User: The target is the HPt domain-containing protein.

Target sequence: MAEDSTSREAFNPARLLDIFDGDTPAIRQVIDETITLMRDILAKLAVGTEAARPQCRALVHELKGLSGNVGADQLHALSQEIEARLRDPSRDFSSCGCAELDEPYSRFLAGVERYLASGVSL

Starting binder sequence: SEEIEELRKRFERLKKRFERFLRENGVDDDDIDEFGERFDEFRKKMPGKTPEEANSEIAKITVAFLKKIDFQ

Backbone model:
């Protein structure tokens, strides 16, 4: 019952379609800019330590916002959970699971690729 | 050129839709006004940009203001 309540796809384009009304060039550019920001965040989290915990918490909070804006629903849900773990002082940084974000991120990228490939036909 | 003119029309439509979207999602009027000012500055600089550069810059502005929405 836990995270299986998220979207079946790792990428839900509904919000971007609502904003841009099928303006595919605009949607592509927003996705590209968002991915650039996400990639930078994940790279910083990968070298994070207990000493950098407040910075990592801020980075995960930003990743949560970016994910919600572009319909990365799996990444959004896990970001929210990891942000909560980082706020819990009883958890070591290594037990907060920042590396777990890589899988839903990869699924988001694949979902975007499938969406953009299918939109080219029409 | 005619290509730049088409971009201007698209971007004006995007501005109107995006301002409405921000308002509907609880972004306050001061932030929406700031978006409008950033868009107007962008519009003034458009003649010196390629279509790809213009699309990239408007995307950065859009993402910056999407971040102001507290998407649960």
């Amino acid at each position: 019952m836990a995270e299986d309540s998220t979207s079946r796809e790792a990428f839900n384009p509904a919000r971007l379609l609502d904003i841009f009304d099928g303006d595919t060039p605009a949607i592509r550019q927003v996705i590209d800019e968002t991915i650039t920001l996400m990639r930078d965040i994940l790279a910083k989290l990968a070298v994070g330590t207990e000493a950098a915990r407040p910075q990592c918490r801020a980075l995960v909070h930003e990743l949560k916002g970016l994910s919600g804006n572009v319909g990365a629903d799996q990444l959004h849900a896990l970001s929210q959970e990891i942000e909560a773990r980082l706020r819990d002082p009883s958890r070591d940084f290594s037990s907060c699971g920042c590396a777990e974000l890589d899988e839903p991120y990869s699924r988001f990228l694949a979902g975007v690729e499938r969406y953009l490939a299918s939109g080219v036909s029409l | 050129s005619e290509e730049i003119e088409e971009l201007r029309k698209r971007f004006e439509r995007l501005k109107k839709r995006f301002e409405r979207f921000l308002r509907e999602n609880g972004v306050d009027d001061d932030d929406i006004d700031e978006f409008g000012e950033r868009f107007d500055e962008f519009r003034k600089k458009m003649p010196g940009k390629t279509p790809e550069e213009a699309n990239s810059e408007i995307a950065k502005i859009t993402v910056a203001f999407l971040k102001k929405i507290d998407f649960q």

Advisor: All structures and binding effects here are computed, and none of these binders has been made or tested.

User: In the binder's first helix, Phe18 rests on the target's Ile19, and Phe21 on its Arg15 and Ile19. What about valine in place of Phe18 and tyrosine in place of Phe21?

Advisor: The modelled interface improves, making this variant the incumbent. Val18 only grazes the target, while Tyr21 keeps the ring's packing and adds a hydrogen bond to Arg15. The binder's Leu66 also reaches the target's Ile19. The new hydroxyl may help, but the replacements' effects cannot be separated.

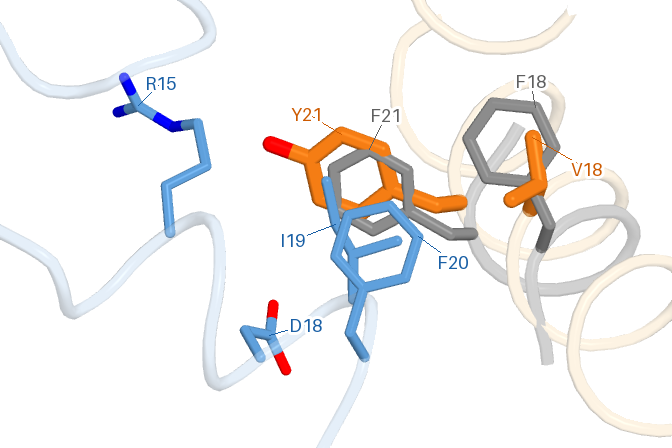
Valine in place of Phe18 and tyrosine in place of Phe21 near the target's Arg15, Ile19 and Phe20, with old side chains gray, new ones orange and target residues blue. Dashes in these pictures mark polar contacts in a single prediction; the text counts only contacts that most of the models share.

User: The binder's Arg17 packs against the target's Ile19 and hydrogen-bonds to the backbone of Asp18 and Ile19. What does tryptophan in its place do?

Advisor: It is predicted to diminish binding sharply. Trp17 leans on the target's Asp21 and loses those bonds. A bulky, rigid ring probably suits this polar edge poorly.

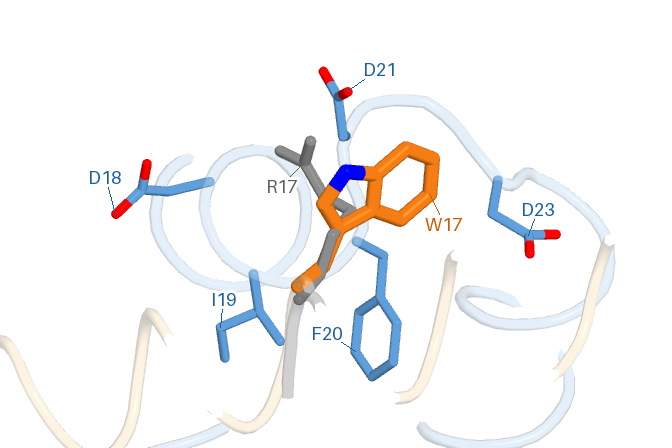
Tryptophan in place of Arg17, beside the target's Asp18, Ile19 and Asp21.

User: In the binder's third helix, Val63 touches the target's Val30 and Glu33, Leu66 its Ile19 and Asn69, and Lys67 its Glu62 and Leu66. The binder's Phe71, in the tail, touches Arg15, Gly68, Asn69 and His76. Suppose asparagine goes in place of Val63, threonine in place of Leu66, glutamine in place of Lys67 and tryptophan in place of Phe71?

Advisor: The modelled interface deteriorates severely, and the binder has no reliable placement. Losing hydrophobic side chains and the salt bridge to Glu62 could explain this, though no single replacement can be blamed.

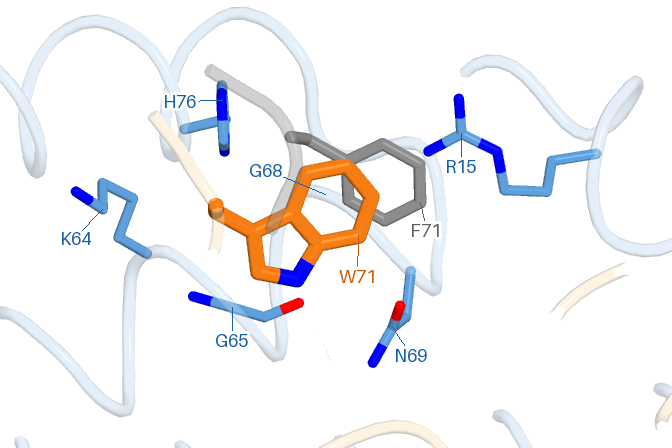
Tryptophan in place of Phe71, near the target's Arg15, Gly68, Asn69 and His76.

User: The binder's Lys60 lies against the target's Glu33, and its Ile69 brushes Asn69. How about leucine in place of Lys60 and valine in place of Ile69?

Advisor: Together they are predicted to diminish binding. Leu60 still meets Glu33, and Val69 remains marginal. Removing a positive charge beside a glutamate is one possible cause.

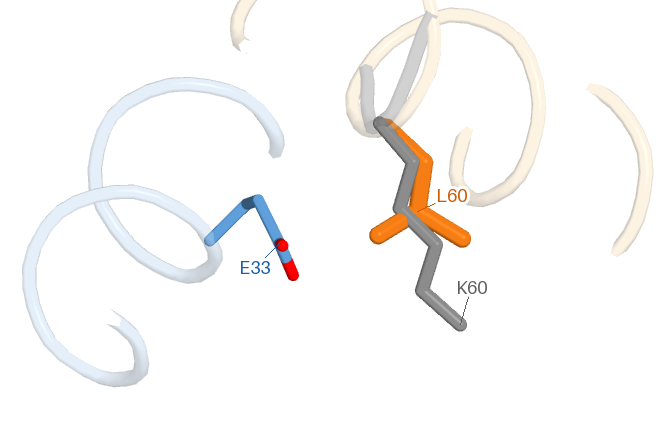
Leucine in place of Lys60, beside the target's Glu33.

User: The binder's Asn55 touches the target's Gln29, and its Ala59 touches Gln29 and Val30. What follows from glutamine in place of Asn55 and methionine in place of Ala59, plus tyrosine in place of Arg17 and serine in place of Phe71, both still making their earlier contacts in the incumbent?

Advisor: The modelled interface deteriorates greatly, leaving the binding position uncertain. Crowding at 59, a ring at 17 or the missing ring at 71 could each contribute.

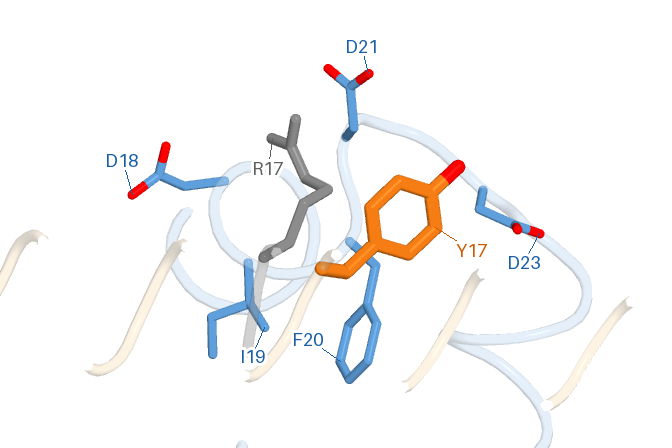
Tyrosine in place of Arg17, near the target's Asp18, Ile19 and Asp21.

User: And just lysine in place of Ala59, against the target's Gln29 and Val30?

Advisor: This is predicted to diminish binding drastically, again without a dependable pose. The helices probably sit too close here for a long side chain, which would also fit the variant containing methionine.

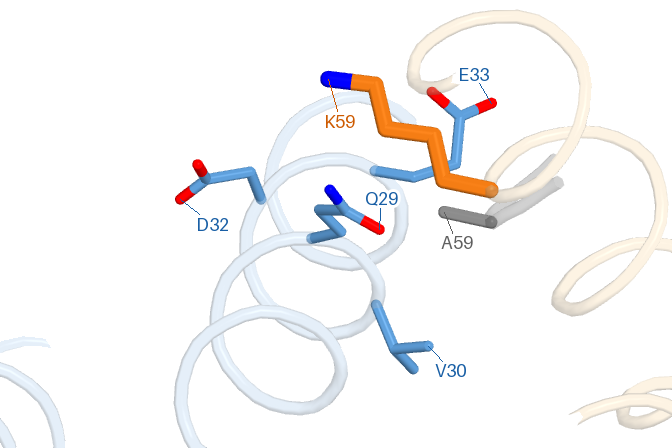
Lysine in place of Ala59, near the target's Gln29, Val30 and Glu33.

User: Consider asparagine in place of the binder's Leu66, which packs on Ile19 and Asn69, with tyrosine in place of Phe71, which lies between Arg15 and His76.

Advisor: The modelled interface deteriorates markedly. Tyr71 retains most of the ring's contacts, but Asn66 loses the target's Ile19 and a backbone hydrogen bond to Asn69. That suggests position 66 needs a hydrophobic residue, though it was not changed alone.

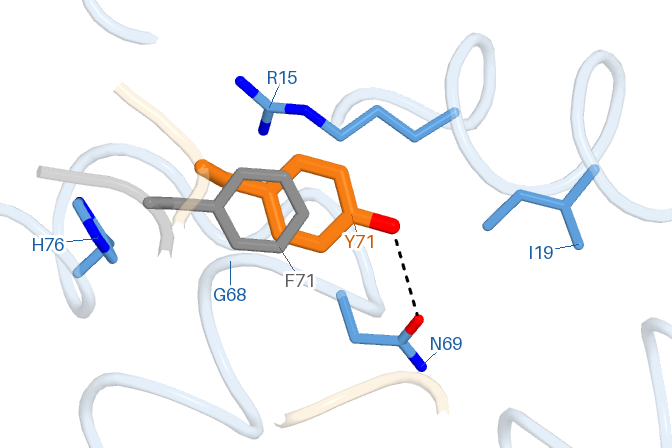
Tyrosine in place of Phe71, among the target's Arg15, Gly68, Asn69 and His76.

User: What about methionine in place of Val63, which sits on the target's Val30 and Glu33?

Advisor: It is predicted to diminish binding. Met63 keeps both neighbors and reaches the target's Thr34 too, so more contact need not mean a better fit. Compact valine may simply match the space better.

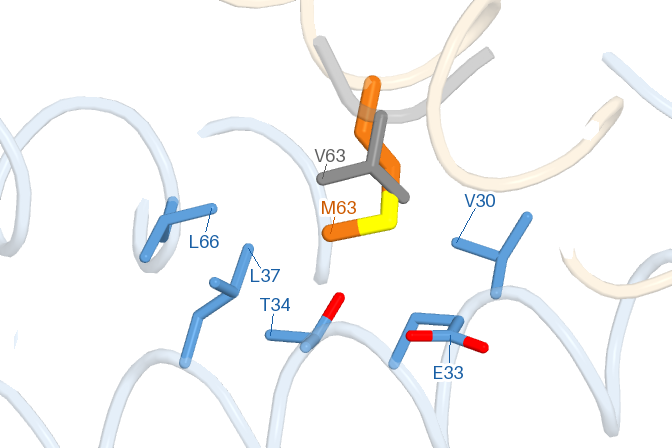
Methionine in place of Val63, near the target's Val30, Glu33 and Thr34.

User: How does asparagine fare in place of Arg17, which bonds to the target's Asp18 and Ile19 backbone?

Advisor: The modelled interface is about as good as before, and the incumbent stays. Asn17 hardly reaches the target, but the binder's Arg20 forms a salt bridge and a backbone hydrogen bond with Asp18. This apparent compensation was absent with tryptophan.

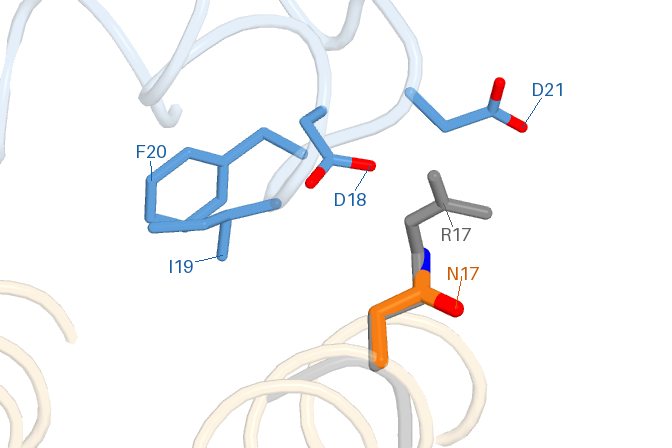
Asparagine in place of Arg17, near the target's Asp18, Ile19 and Asp21.

User: The binder's Arg10 pairs with the target's Asp23, Asn55 touches Gln29, Lys67 pairs with Glu62, and Phe71 lies by Arg15 and His76. What about tyrosine in place of both Arg10 and Phe71, alanine in place of Asn55 and arginine in place of Lys67?

Advisor: The modelled interface deteriorates. Tyr10 hydrogen-bonds to Asp23, Ala55 still touches Gln29, and Arg67 keeps the salt bridge while reaching Leu37. Tyr71 bonds to Arg15 and Asn69 but leaves His76. These contacts offer no clear explanation.

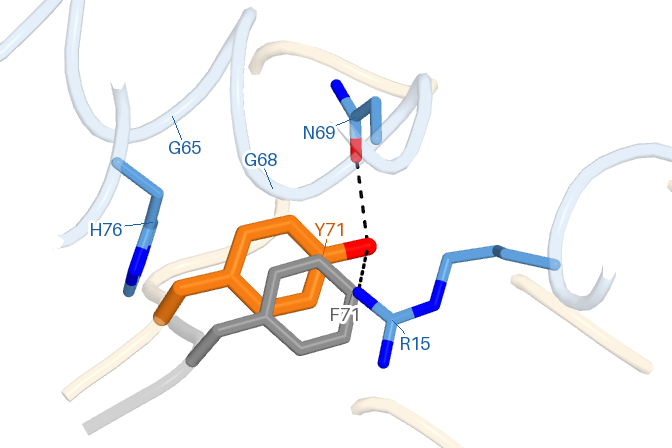
Tyrosine in place of Phe71, near the target's Arg15, Asn69 and His76.

User: In the binder's third helix, Thr62 touches the target's Phe20. What does methionine in its place do?

Advisor: It is predicted to boost binding, and this variant becomes the incumbent. Met62 has the same partner, while the binder's Ala59 slips off Val30. A flexible, nonpolar chain probably covers the aromatic ring better than small, polar threonine.

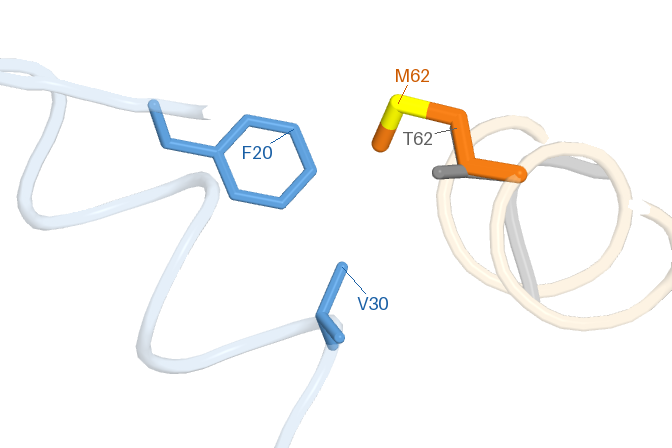
Methionine in place of Thr62, beside the target's Phe20 and Val30.

User: What if alanine goes in place of Arg10, which forms the salt bridge to the target's Asp23?

Advisor: The modelled interface deteriorates steeply. Ala10 makes no lasting contact, and the binder's Leu14 and Leu66 lose the target's Ala26 and Ile19, respectively. A side chain that reaches Asp23 seems to anchor this end.

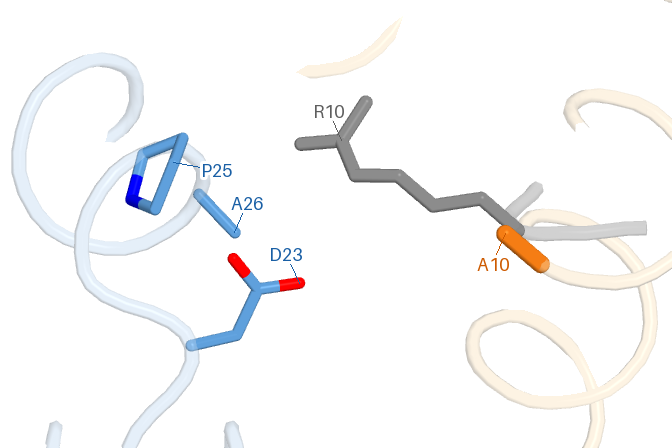
Alanine in place of Arg10, near the target's Asp23 and Ala26.

User: Asp70, ending the binder's third helix, has no consistent target contact. What about phenylalanine in its place?

Advisor: The modelled interface improves, giving a new incumbent. Phe70 covers the target's Arg15, Gly65, Gly68, Asn69 and His76, while the binder's Phe71 shifts to His61, Glu62 and Gly65. Glycines leave the helix surface exposed, which likely lets both rings lie close.

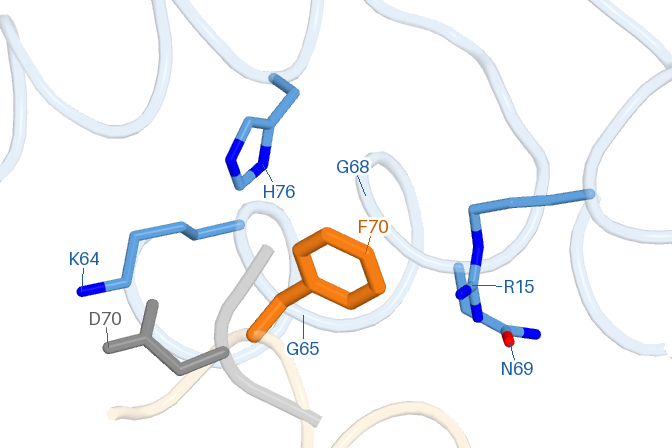
Phenylalanine in place of Asp70, against the target's Arg15, Gly65, Gly68, Asn69 and His76.

User: And proline in place of Phe70, on that glycine-bearing patch?

Advisor: That is predicted to diminish binding heavily. Pro70 has no stable contact, and the binder's Phe71 leaves His61 and returns to Gly68. Losing the ring probably matters, and proline may also distort the helix end.

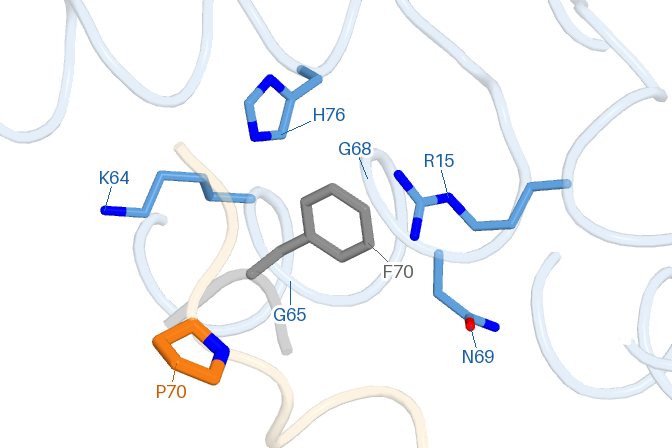
Proline in place of Phe70, near the target's Arg15, Gly65, Gly68 and Asn69.

User: How about leucine in place of Phe71, now on the target's His61, Glu62 and Gly65?

Advisor: Predicted binding is essentially unchanged, so the incumbent keeps Phe71. Leu71 still touches His61 and Gly65. With Phe70 present, a nonaromatic hydrophobic residue apparently suffices.

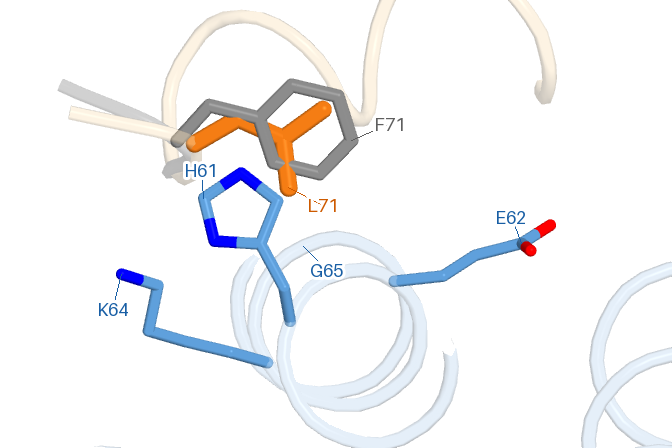
Leucine in place of Phe71, near the target's His61, Glu62 and Gly65.

User: Val63 still rests on the target's Val30 and Glu33. What does methionine in its place do in this incumbent?

Advisor: Here the modelled interface deteriorates sharply. Met63 again reaches Thr34, but the binder's Tyr21 loses its packing on Arg15, and Phe71 loses Glu62. The extra bulk may nudge the binder out of position.

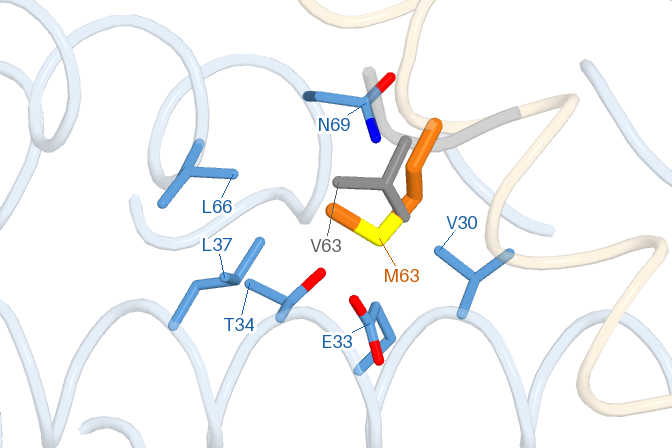
Methionine in place of Val63, among the target's Val30, Glu33, Thr34 and Leu37.

User: Take tyrosine in place of Arg10, the partner of the target's Asp23. Add valine in place of Phe42 in the binder's second helix, and alanine in place of Ile58 and valine in place of Ile61 in its third, none of which steadily touches the target. What results?

Advisor: The combination is predicted to boost binding and becomes the incumbent. Tyr10 packs against Asp23 and hydrogen-bonds to it. The smaller residues stay off the target, but the binder's Arg17 and Leu66 now pack on Phe20, and Tyr21 on Asp18. Repacking within the binder may be responsible. Tyr10 also appeared in a losing variant, so it cannot take the credit alone.

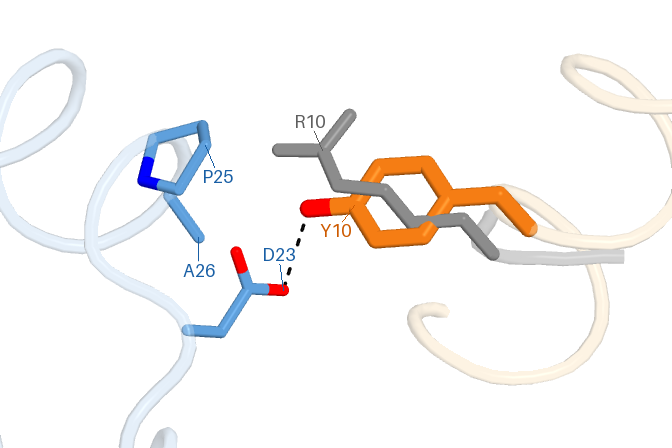
Tyrosine in place of Arg10, beside the target's Asp23.

User: Which design is best overall?

Advisor: This last incumbent, whose modelled interface is confidently placed and greatly improved over the start. It carries Tyr10, Val18, Tyr21, Val42, Ala58, Val61, Met62 and Phe70.

Final sequence: SEEIEELRKYFERLKKRVERYLRENGVDDDDIDEFGERFDEVRKKMPGKTPEEANSEAAKVMVAFLKKIFFQ

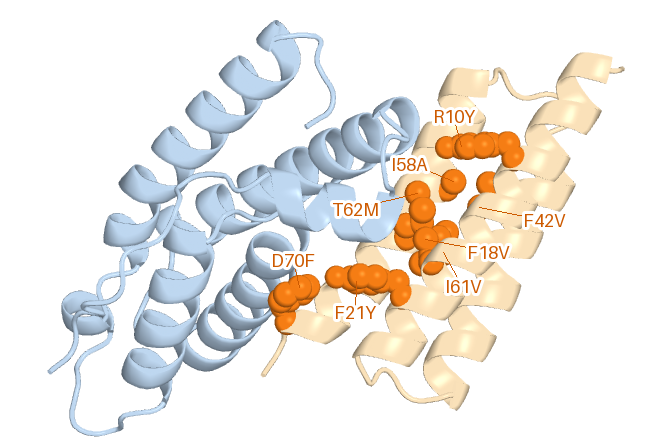
The final complex, with the target pale blue, the binder pale orange and side chains that differ from the start as orange spheres.

User: What does this target want from a binder?

Advisor: The predictions favor hydrophobic cover for the target's Ile19 and Phe20, supplied by the binder's Leu14, Tyr21, Met62 and Leu66. They favor an aromatic ring at binder position 70 over the target's Gly65 and Gly68, with phenylalanine or leucine beside it at 71. Positions 59 and 63 appear to need compact side chains against the target's Val30.

Around the rim, they favor arginine or tyrosine at 10 to reach the target's Asp23, and arginine or asparagine at 17. The binder's Lys60 and Lys67 suit the target's Glu33 and Glu62, though neither was changed alone. The models disfavor alanine at 10, tryptophan at 17, long side chains at 59 and 63, proline at 70 and, less certainly, polar residues at 66.